The binder covers a helical surface on a bacterial four-helix bundle protein, where two stretches of the target chain come together. Leucines and an isoleucine form a nonpolar patch, bordered by small polar side chains and by positively charged arginines and a lysine.

Target sequence: MIDDLKNRTKAFAVRIVSLHNSLREKNSAQVIAIQVLKSGTSVGAHCAEASRAKSRADFLNKIVGASQELEETLYWMDLLVEAKLIKESRLELLRKEADELMAILTAIAKNTKARGMK

Starting binder, an 87-residue miniprotein: GLERFSPEELRELLEAIRFGVEFPGDPIGARLVARKVLKHGFTEEELREVLRRAYRARGGEDSEEEIEEEIDEIVRNVERAIRELLQ

Computed backbone of the complex, before any changes:
Amino acid sequence: MIDDLKNRTKAFAVRIVSLHNSLREKNSAQVIAIQVLKSGTSVGAHCAEASRAKSRADFLNKIVGASQELEETLYWMDLLVEAKLIKESRLELLRKEADELMAILTAIAKNTKARGMK
Amino acid sequence: GLERFSPEELRELLEAIRFGVEFPGDPIGARLVARKVLKHGFTEEELREVLRRAYRARGGEDSEEEIEEEIDEIVRNVERAIRELLQ
């Protein structure tokens, strides 16, 4: 589970880098492109930290952090579409992966909390 | 046509397209596709045909005109990358 998540969130980060690079010639997009790059690559960084967590509380904190970065990433992708800086269809597959990753992170956080409450 | 290529050669180009042209303005992605085009000798028209098939397999709501515009951008970026690789 966590190793698959690490691999998927790294692959997601690579796609985010490509998205950022594709916006390089759109001056109006530069600030948003930087933000999506920072938050989108941080998802995987948090997951890598979670895989090396020293306690359940540490693990949970890292998973929640990854979820927060992913929520921020979704916000920046929505803003790119609403500002007409990229077509919605071009982000469709990346958004689908983000939604799936969010569901996974949510389930992991829920299961981790349930174990601790018992 | 594409019948002159082995399944492995087509797979290599398709993989490069999947990773390299999700966002057509990315020069790193264009270079990945360009390397496969050069390695196996795909013509511009053969590259366009593979791209059309990839867009059809993706689905979505884009019109044929929008798809062709995106393919034109990808091809321009790949051709630029080819020229850079051959310098």

The binder reaches this surface with a loop containing Glu22, Phe23 and Asp26, and with a second region running from the end of helix 3 into helix 4. All structures and binding effects described here are computed, not measured. Each variant is built from and compared with the working design, the best so far, which is initially the starting binder.

## Binder positions 22 and 23

A first look at E22L+F23R suggests a large loss of predicted binding. In the working design, Glu22 forms a salt bridge with target Arg15, while Phe23 rests against target Ser18, Leu19, Ile86, Arg90, Leu91 and Leu94. Leucine cannot supply the negative charge, and arginine brings a positive one to a largely nonpolar patch. Either could explain why no reliable binding arrangement emerges.

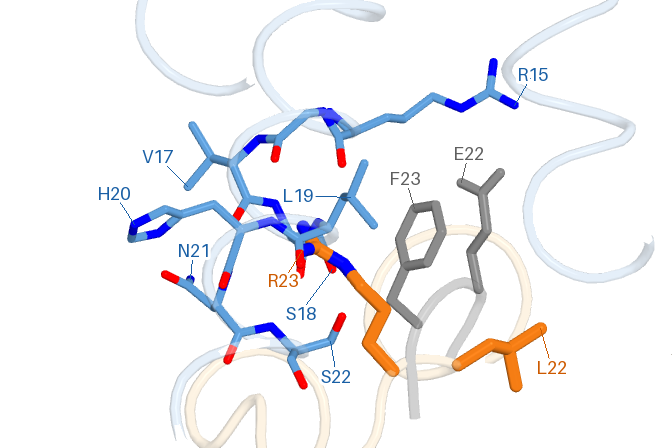
E22L+F23R laid onto the earlier design's pose near target Arg15, Ser18 and Leu19, with old side chains gray, new ones orange and target residues blue. The close-ups each come from a single predicted structure, whose polar contacts are dashed; a bond that most other predictions lack is treated as absent in the text.

## Binder positions 23 and 27

The F23L+P27T variant is predicted to bind the target far worse, and its placement becomes uncertain. Leucine keeps position 23 nonpolar but lacks the broad face of a ring. Threonine replaces Pro27, which lies against target Arg24 and restricts the backbone early in helix 2. Their effects cannot be separated.

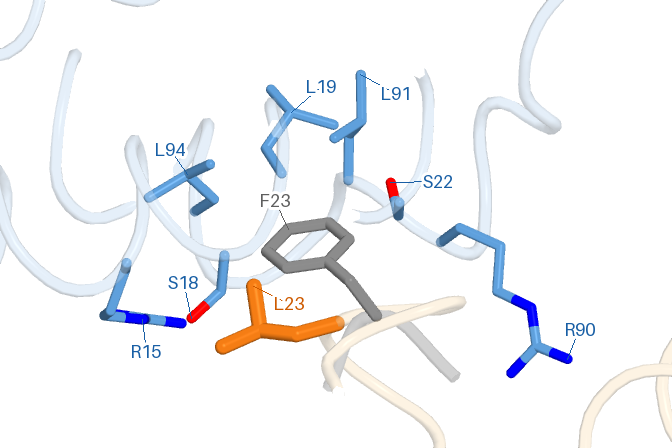
F23L with target Leu19, Arg90, Leu91 and Leu94.

## Binder positions 23 and 28

F23D+I28V probably impairs binding severely, leaving no dependable model of the complex. Ile28 only grazes target Asn21, and valine is a conservative replacement. Aspartate at position 23 is the likelier cause, since burying a charge against leucines is costly, although it is not tested alone.

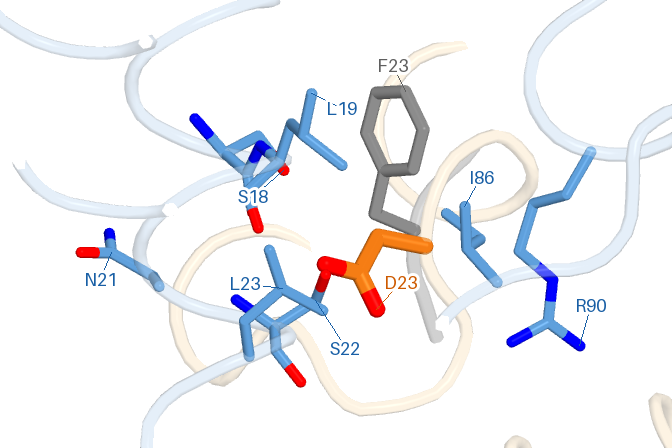
F23D laid onto the earlier design's pose, near target Ser18, Leu19, Ile86 and Arg90.

## Binder position 23

Under F23P, predicted affinity for the target falls sharply, and the binder has no well-defined position. Here the loss belongs to a single substitution. Proline's small ring probably cannot cover the patch that Phe23 occupies, and it may also distort the loop.

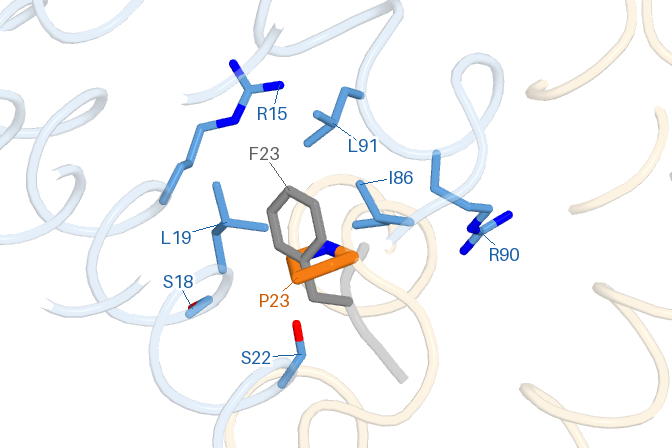
F23P with target Ser18, Leu19, Ile86, Arg90 and Leu91.

## Isoleucine at binder position 22

On a quick assessment, E22I seems very damaging to predicted binding. Phe23 is retained, yet the complex can no longer be modelled with confidence. Isoleucine cannot pair with target Arg15, which suggests that the salt bridge matters in its own right.

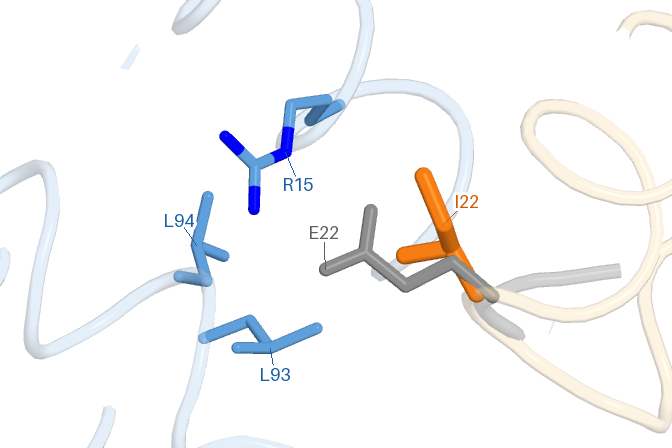
E22I laid onto the earlier design's pose, near target Arg15, Leu93 and Leu94.

## Serine at binder position 22

The E22S variant is expected to bind much more weakly, again without a reliable placement. Serine is polar, but short and uncharged. Taken with the isoleucine result, this implies that target Arg15 calls for glutamate's charge, its reach, or both. The starting binder remains the working design.

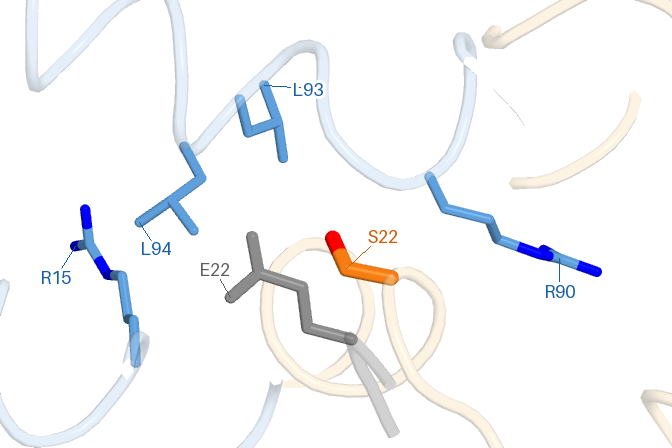
E22S with target Arg15, Arg90, Leu93 and Leu94.

## Binder position 28

I28E probably makes little difference to predicted binding. The glancing contact between Ile28 and target Asn21 disappears, and glutamate finds no lasting partner. This position appears peripheral enough to accept a charge, but the substitution is not kept.

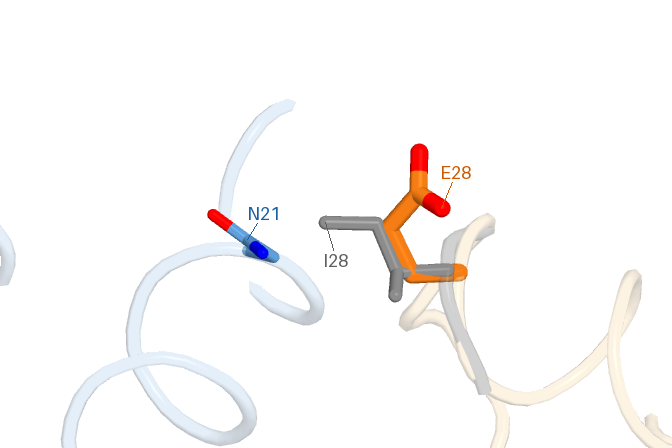
I28E with target Asn21.

## Binder positions 61 and 70

Under E61S+E70D, computed affinity goes up. In the loop before helix 4, Glu61 has no persistent target contact, whereas Ser61 hydrogen bonds to target Glu92, including through the backbone. Removing a negative charge near Glu92 may also help. On helix 4, the shorter Asp70 keeps the salt bridges to target Lys87 and Arg90 but gives up Glu70's packing against Arg90.

The new hydrogen bonding is a plausible source of the gain, though neither substitution is isolated. Both enter the working design.

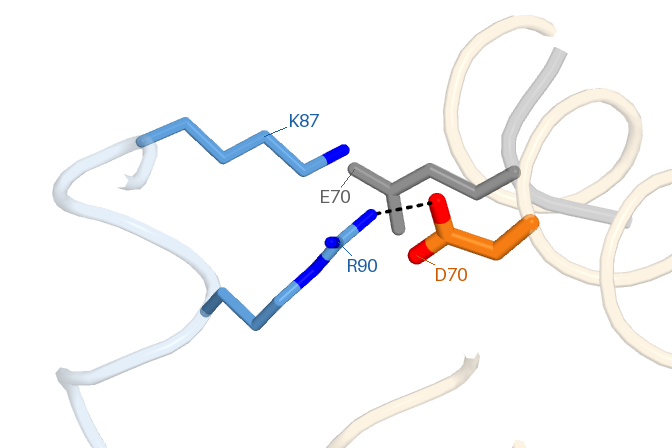
E70D with target Lys87 and Arg90.

## Binder position 58

At first pass, R58Q seems neutral for predicted binding. Glutamine lies against target Leu93 as arginine does, so this helix 3 contact probably depends on the side chain's hydrocarbon portion more than its charge. Elsewhere, binder Arg80 comes near the like-charged target Arg24. The working design keeps Arg58.

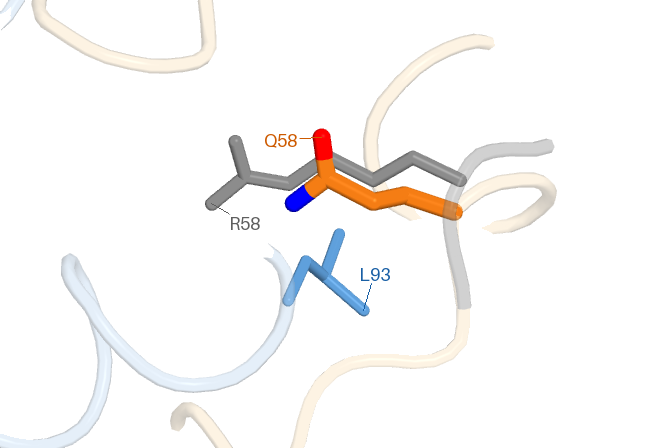
R58Q with target Leu93.

## Binder positions 25 and 70

The G25N+D70E variant binds far worse in the prediction and is set aside. Gly25 only brushes target Asn21 and Ser22, while Asn25 settles against Ser22. Glu70 retains the salt bridges to target Lys87 and Arg90 and regains its packing against Arg90.

These contacts do not explain the loss. Replacing glycine may strain the loop, but the return to glutamate could also contribute.

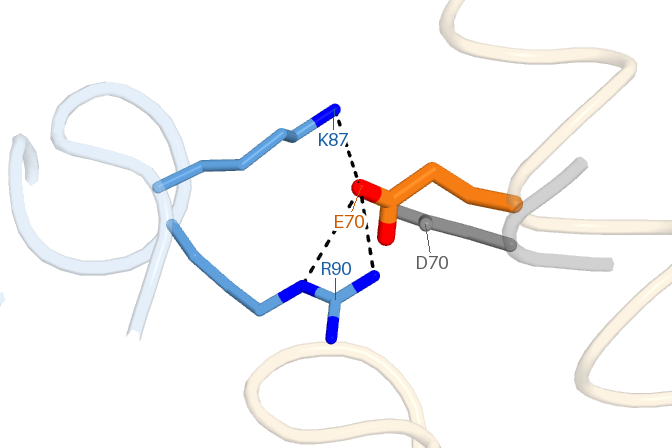
D70E with target Lys87 and Arg90.

## Binder positions 8 and 27

E8A+P27L probably improves binding, according to the model. Position 8, on helix 1, makes no sustained target contact with either side chain. Pro27, by now resting against target Asn21, gives way to a leucine that just reaches target Glu25. Binder Phe23 also loses contact with target Ile86 and Leu91, and binder Asp26 loses its hydrogen bond to Asn21.

The gain is not evident from these contacts and may lie within the binder, for example in alanine's preference for helices. Both substitutions are carried forward.

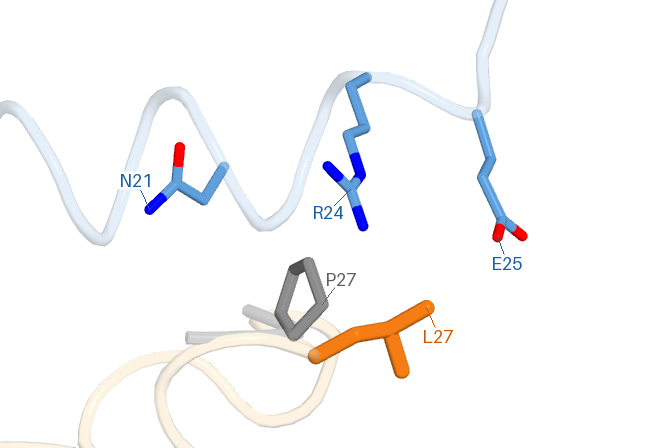
P27L with target Asn21, Arg24 and Glu25.

## Binder positions 23 and 25

Under F23T+G25N, predicted affinity drops steeply, and no trustworthy arrangement is found. Threonine is small and partly polar, a poor substitute for the ring lying against target Ser18, Leu19 and Leu94. Asparagine again replaces the flexible glycine beside target Asn21 and Ser22. Both positions have featured in earlier losses, so either may be responsible.

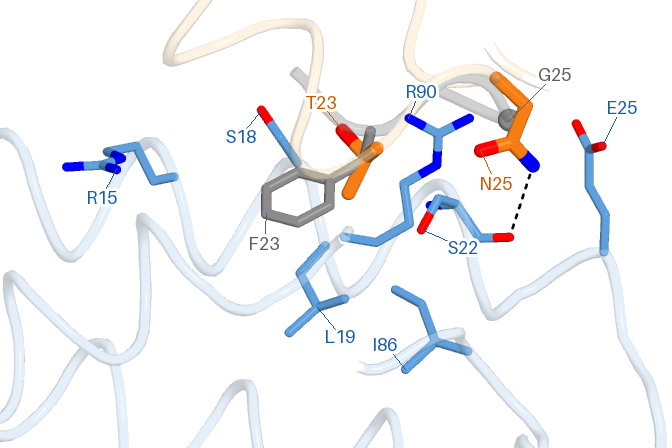
F23T+G25N with target Ser18, Leu19, Ser22 and Glu25.

## Binder positions 28 and 60

An initial look at I28Y+G60D suggests that it hurts predicted binding. Ile28 skims target Asn21 and Arg24, and tyrosine keeps only the slight contact with Asn21. Asp60 lightly meets target Glu92, as Gly60 does, and also Leu93. Binder Phe23 recovers its contacts with target Ile86 and Leu91, but this is not enough. An acid beside Glu92, or the loss of loop flexibility, may account for the decline.

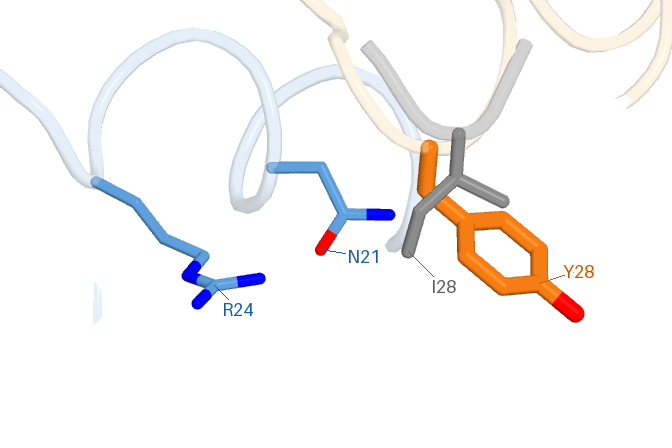
I28Y with target Asn21 and Arg24.

## Binder position 60

The G60S variant is predicted to bind worse. Serine preserves the marginal contact with target Glu92, and binder Asp62 even gains a salt bridge to target Lys87, so the contacts offer no explanation. Since a small, neutral side chain is also unfavorable, the loop may need a backbone shape that glycine adopts most easily. Gly60 stays.

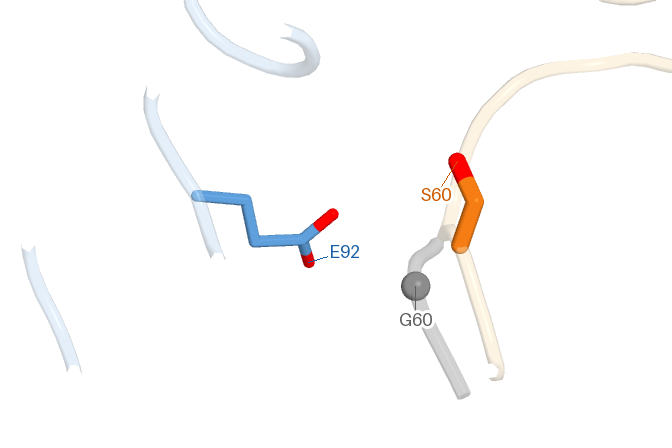
G60S with target Glu92.

## Binder positions 28 and 70

I28E+D70K probably weakens binding greatly, and the model cannot place the binder securely. Glu28, which removes light contacts with target Asn21 and Arg24, was neutral in an earlier background. Suspicion therefore falls on Lys70, which puts a positive charge where aspartate pairs with target Lys87 and Arg90.

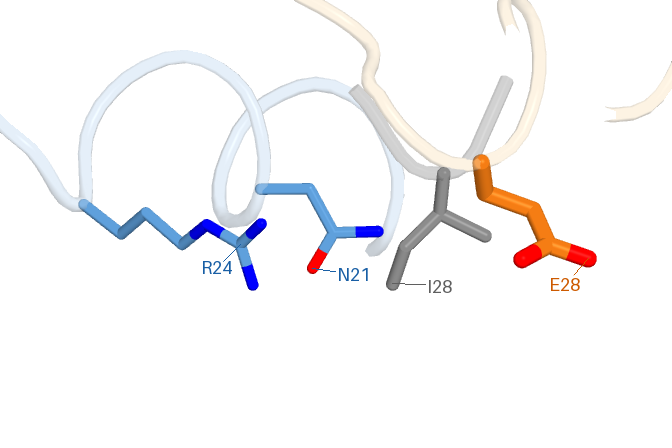
I28E laid onto the earlier design's pose, near target Asn21 and Arg24.

## Binder position 62

Under D62M, modelled affinity rises. Asp62 hydrogen bonds to target Ser89, whereas methionine lays its flexible, nonpolar side chain against that residue. On binder helix 4, Glu66 now takes up hydrogen bonding to Ser89, and Glu69 forms a salt bridge with target Lys87. The benefit may thus come partly from neighbors finding new partners. Met62 joins the working design.

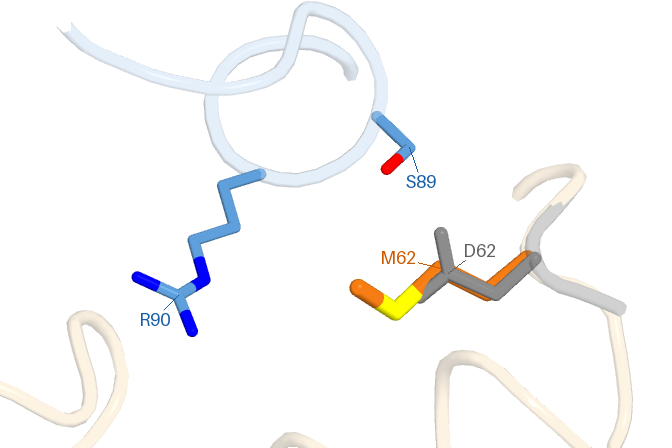
D62M with target Ser89 and Arg90.

## Binder positions 24 and 70

A quick pass on P24F+D70E indicates a large predicted loss, with no convincing binding geometry. Pro24 sits against target Arg90, and phenylalanine adds bulk while removing proline's restraint on the loop. Glu70 keeps the charge that suits target Lys87 and Arg90, but has a longer reach. It was compatible with the starting complex, which points tentatively to position 24.

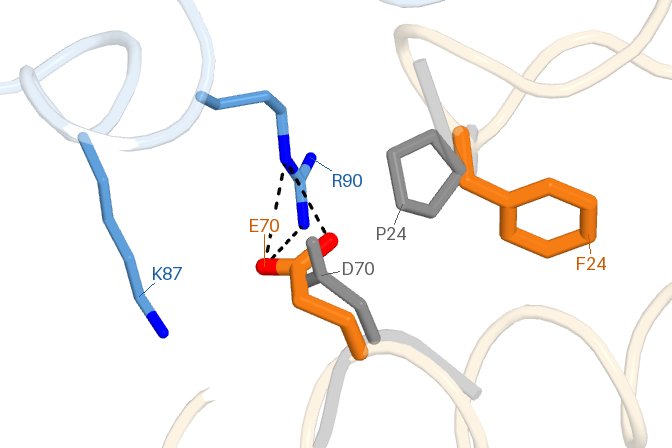
P24F+D70E with target Lys87 and Arg90.

## Binder positions 23 and 26

The F23R+D26N variant is computed to bind far worse, with its position on the target unresolved. Arginine again brings charge to the patch around target Leu19 and Leu94. Asp26 hydrogen bonds to target Ser18 and nestles against Ser18, Asn21 and Ser22; asparagine has a similar shape but no charge. Losing Phe23 could be sufficient, so little can be concluded about Asn26.

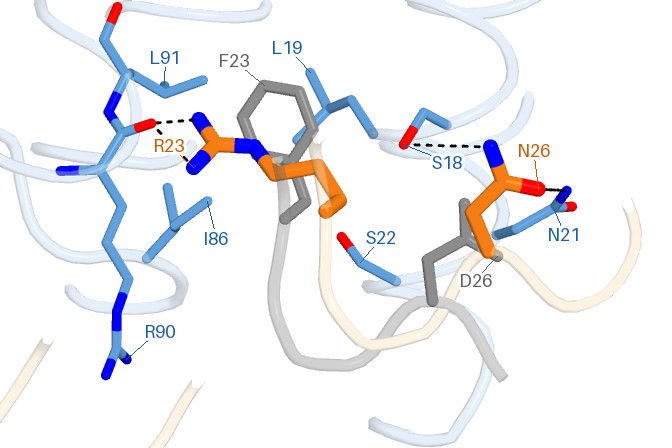
F23R+D26N with target Ser18, Leu19, Asn21 and Ser22.

## Binder positions 22 and 66

E22K+E66D probably causes a large fall in binding, and no credible complex is predicted. Lysine turns the attraction to target Arg15 into likely repulsion, consistent with the other losses at position 22. The shorter Asp66 may also fail to reach target Ser89, but its share is unknown. The working design is unchanged.

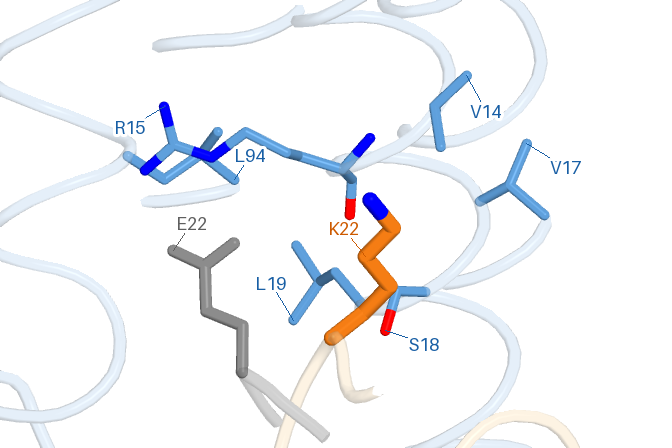
E22K laid onto the earlier design's pose, near target Arg15, Ser18 and Leu19.

## What the target wants from a binder

The best design overall carries E8A+P27L+E61S+D62M+E70D. It is predicted to bind far better than the starting binder, and its interface is modelled with confidence.

Final binder: GLERFSPAELRELLEAIRFGVEFPGDLIGARLVARKVLKHGFTEEELREVLRRAYRARGGSMSEEEIEEDIDEIVRNVERAIRELLQ

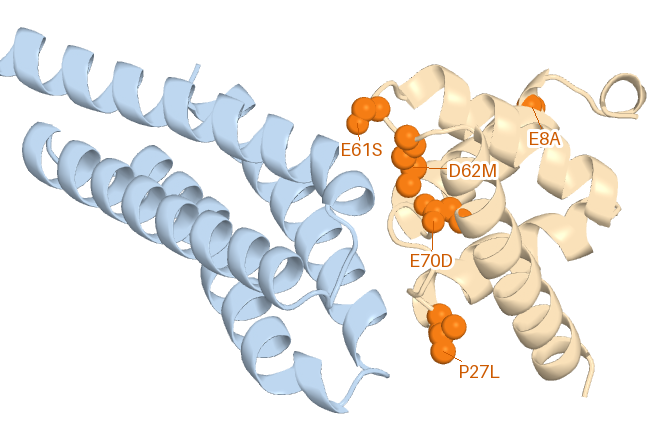
The whole final complex, with the target pale blue, the binder pale orange and the side chains that differ from the start as orange spheres.

The predictions favor a binder loop that presents Glu22 to target Arg15 and the aromatic ring of Phe23 to target Ser18, Leu19 and Leu94. Every variant altering either residue fares far worse. Around them, binder Pro24 rests against target Arg90 and Asp26 hydrogen bonds to target Ser18. These residues and Gly25 are sensible to retain, although none was changed alone.

On helix 4, the predictions favor acidic side chains, with Glu69, Asp70 and Glu73 meeting the positive charges of target Lys87 and Arg90, and Glu66 hydrogen bonding to target Ser89. In the preceding loop, they favor glycine at 60, a small hydrogen-bonding serine at 61 facing target Glu92, and methionine at 62 against Ser89. Binder position 58 accepts arginine or glutamine against target Leu93, and position 28 tolerates glutamate.

The changes to avoid, on these predictions, are removing the acid at 22, putting a small or charged residue at 23, adding a side chain at 60 and, probably, placing a positive charge at 70.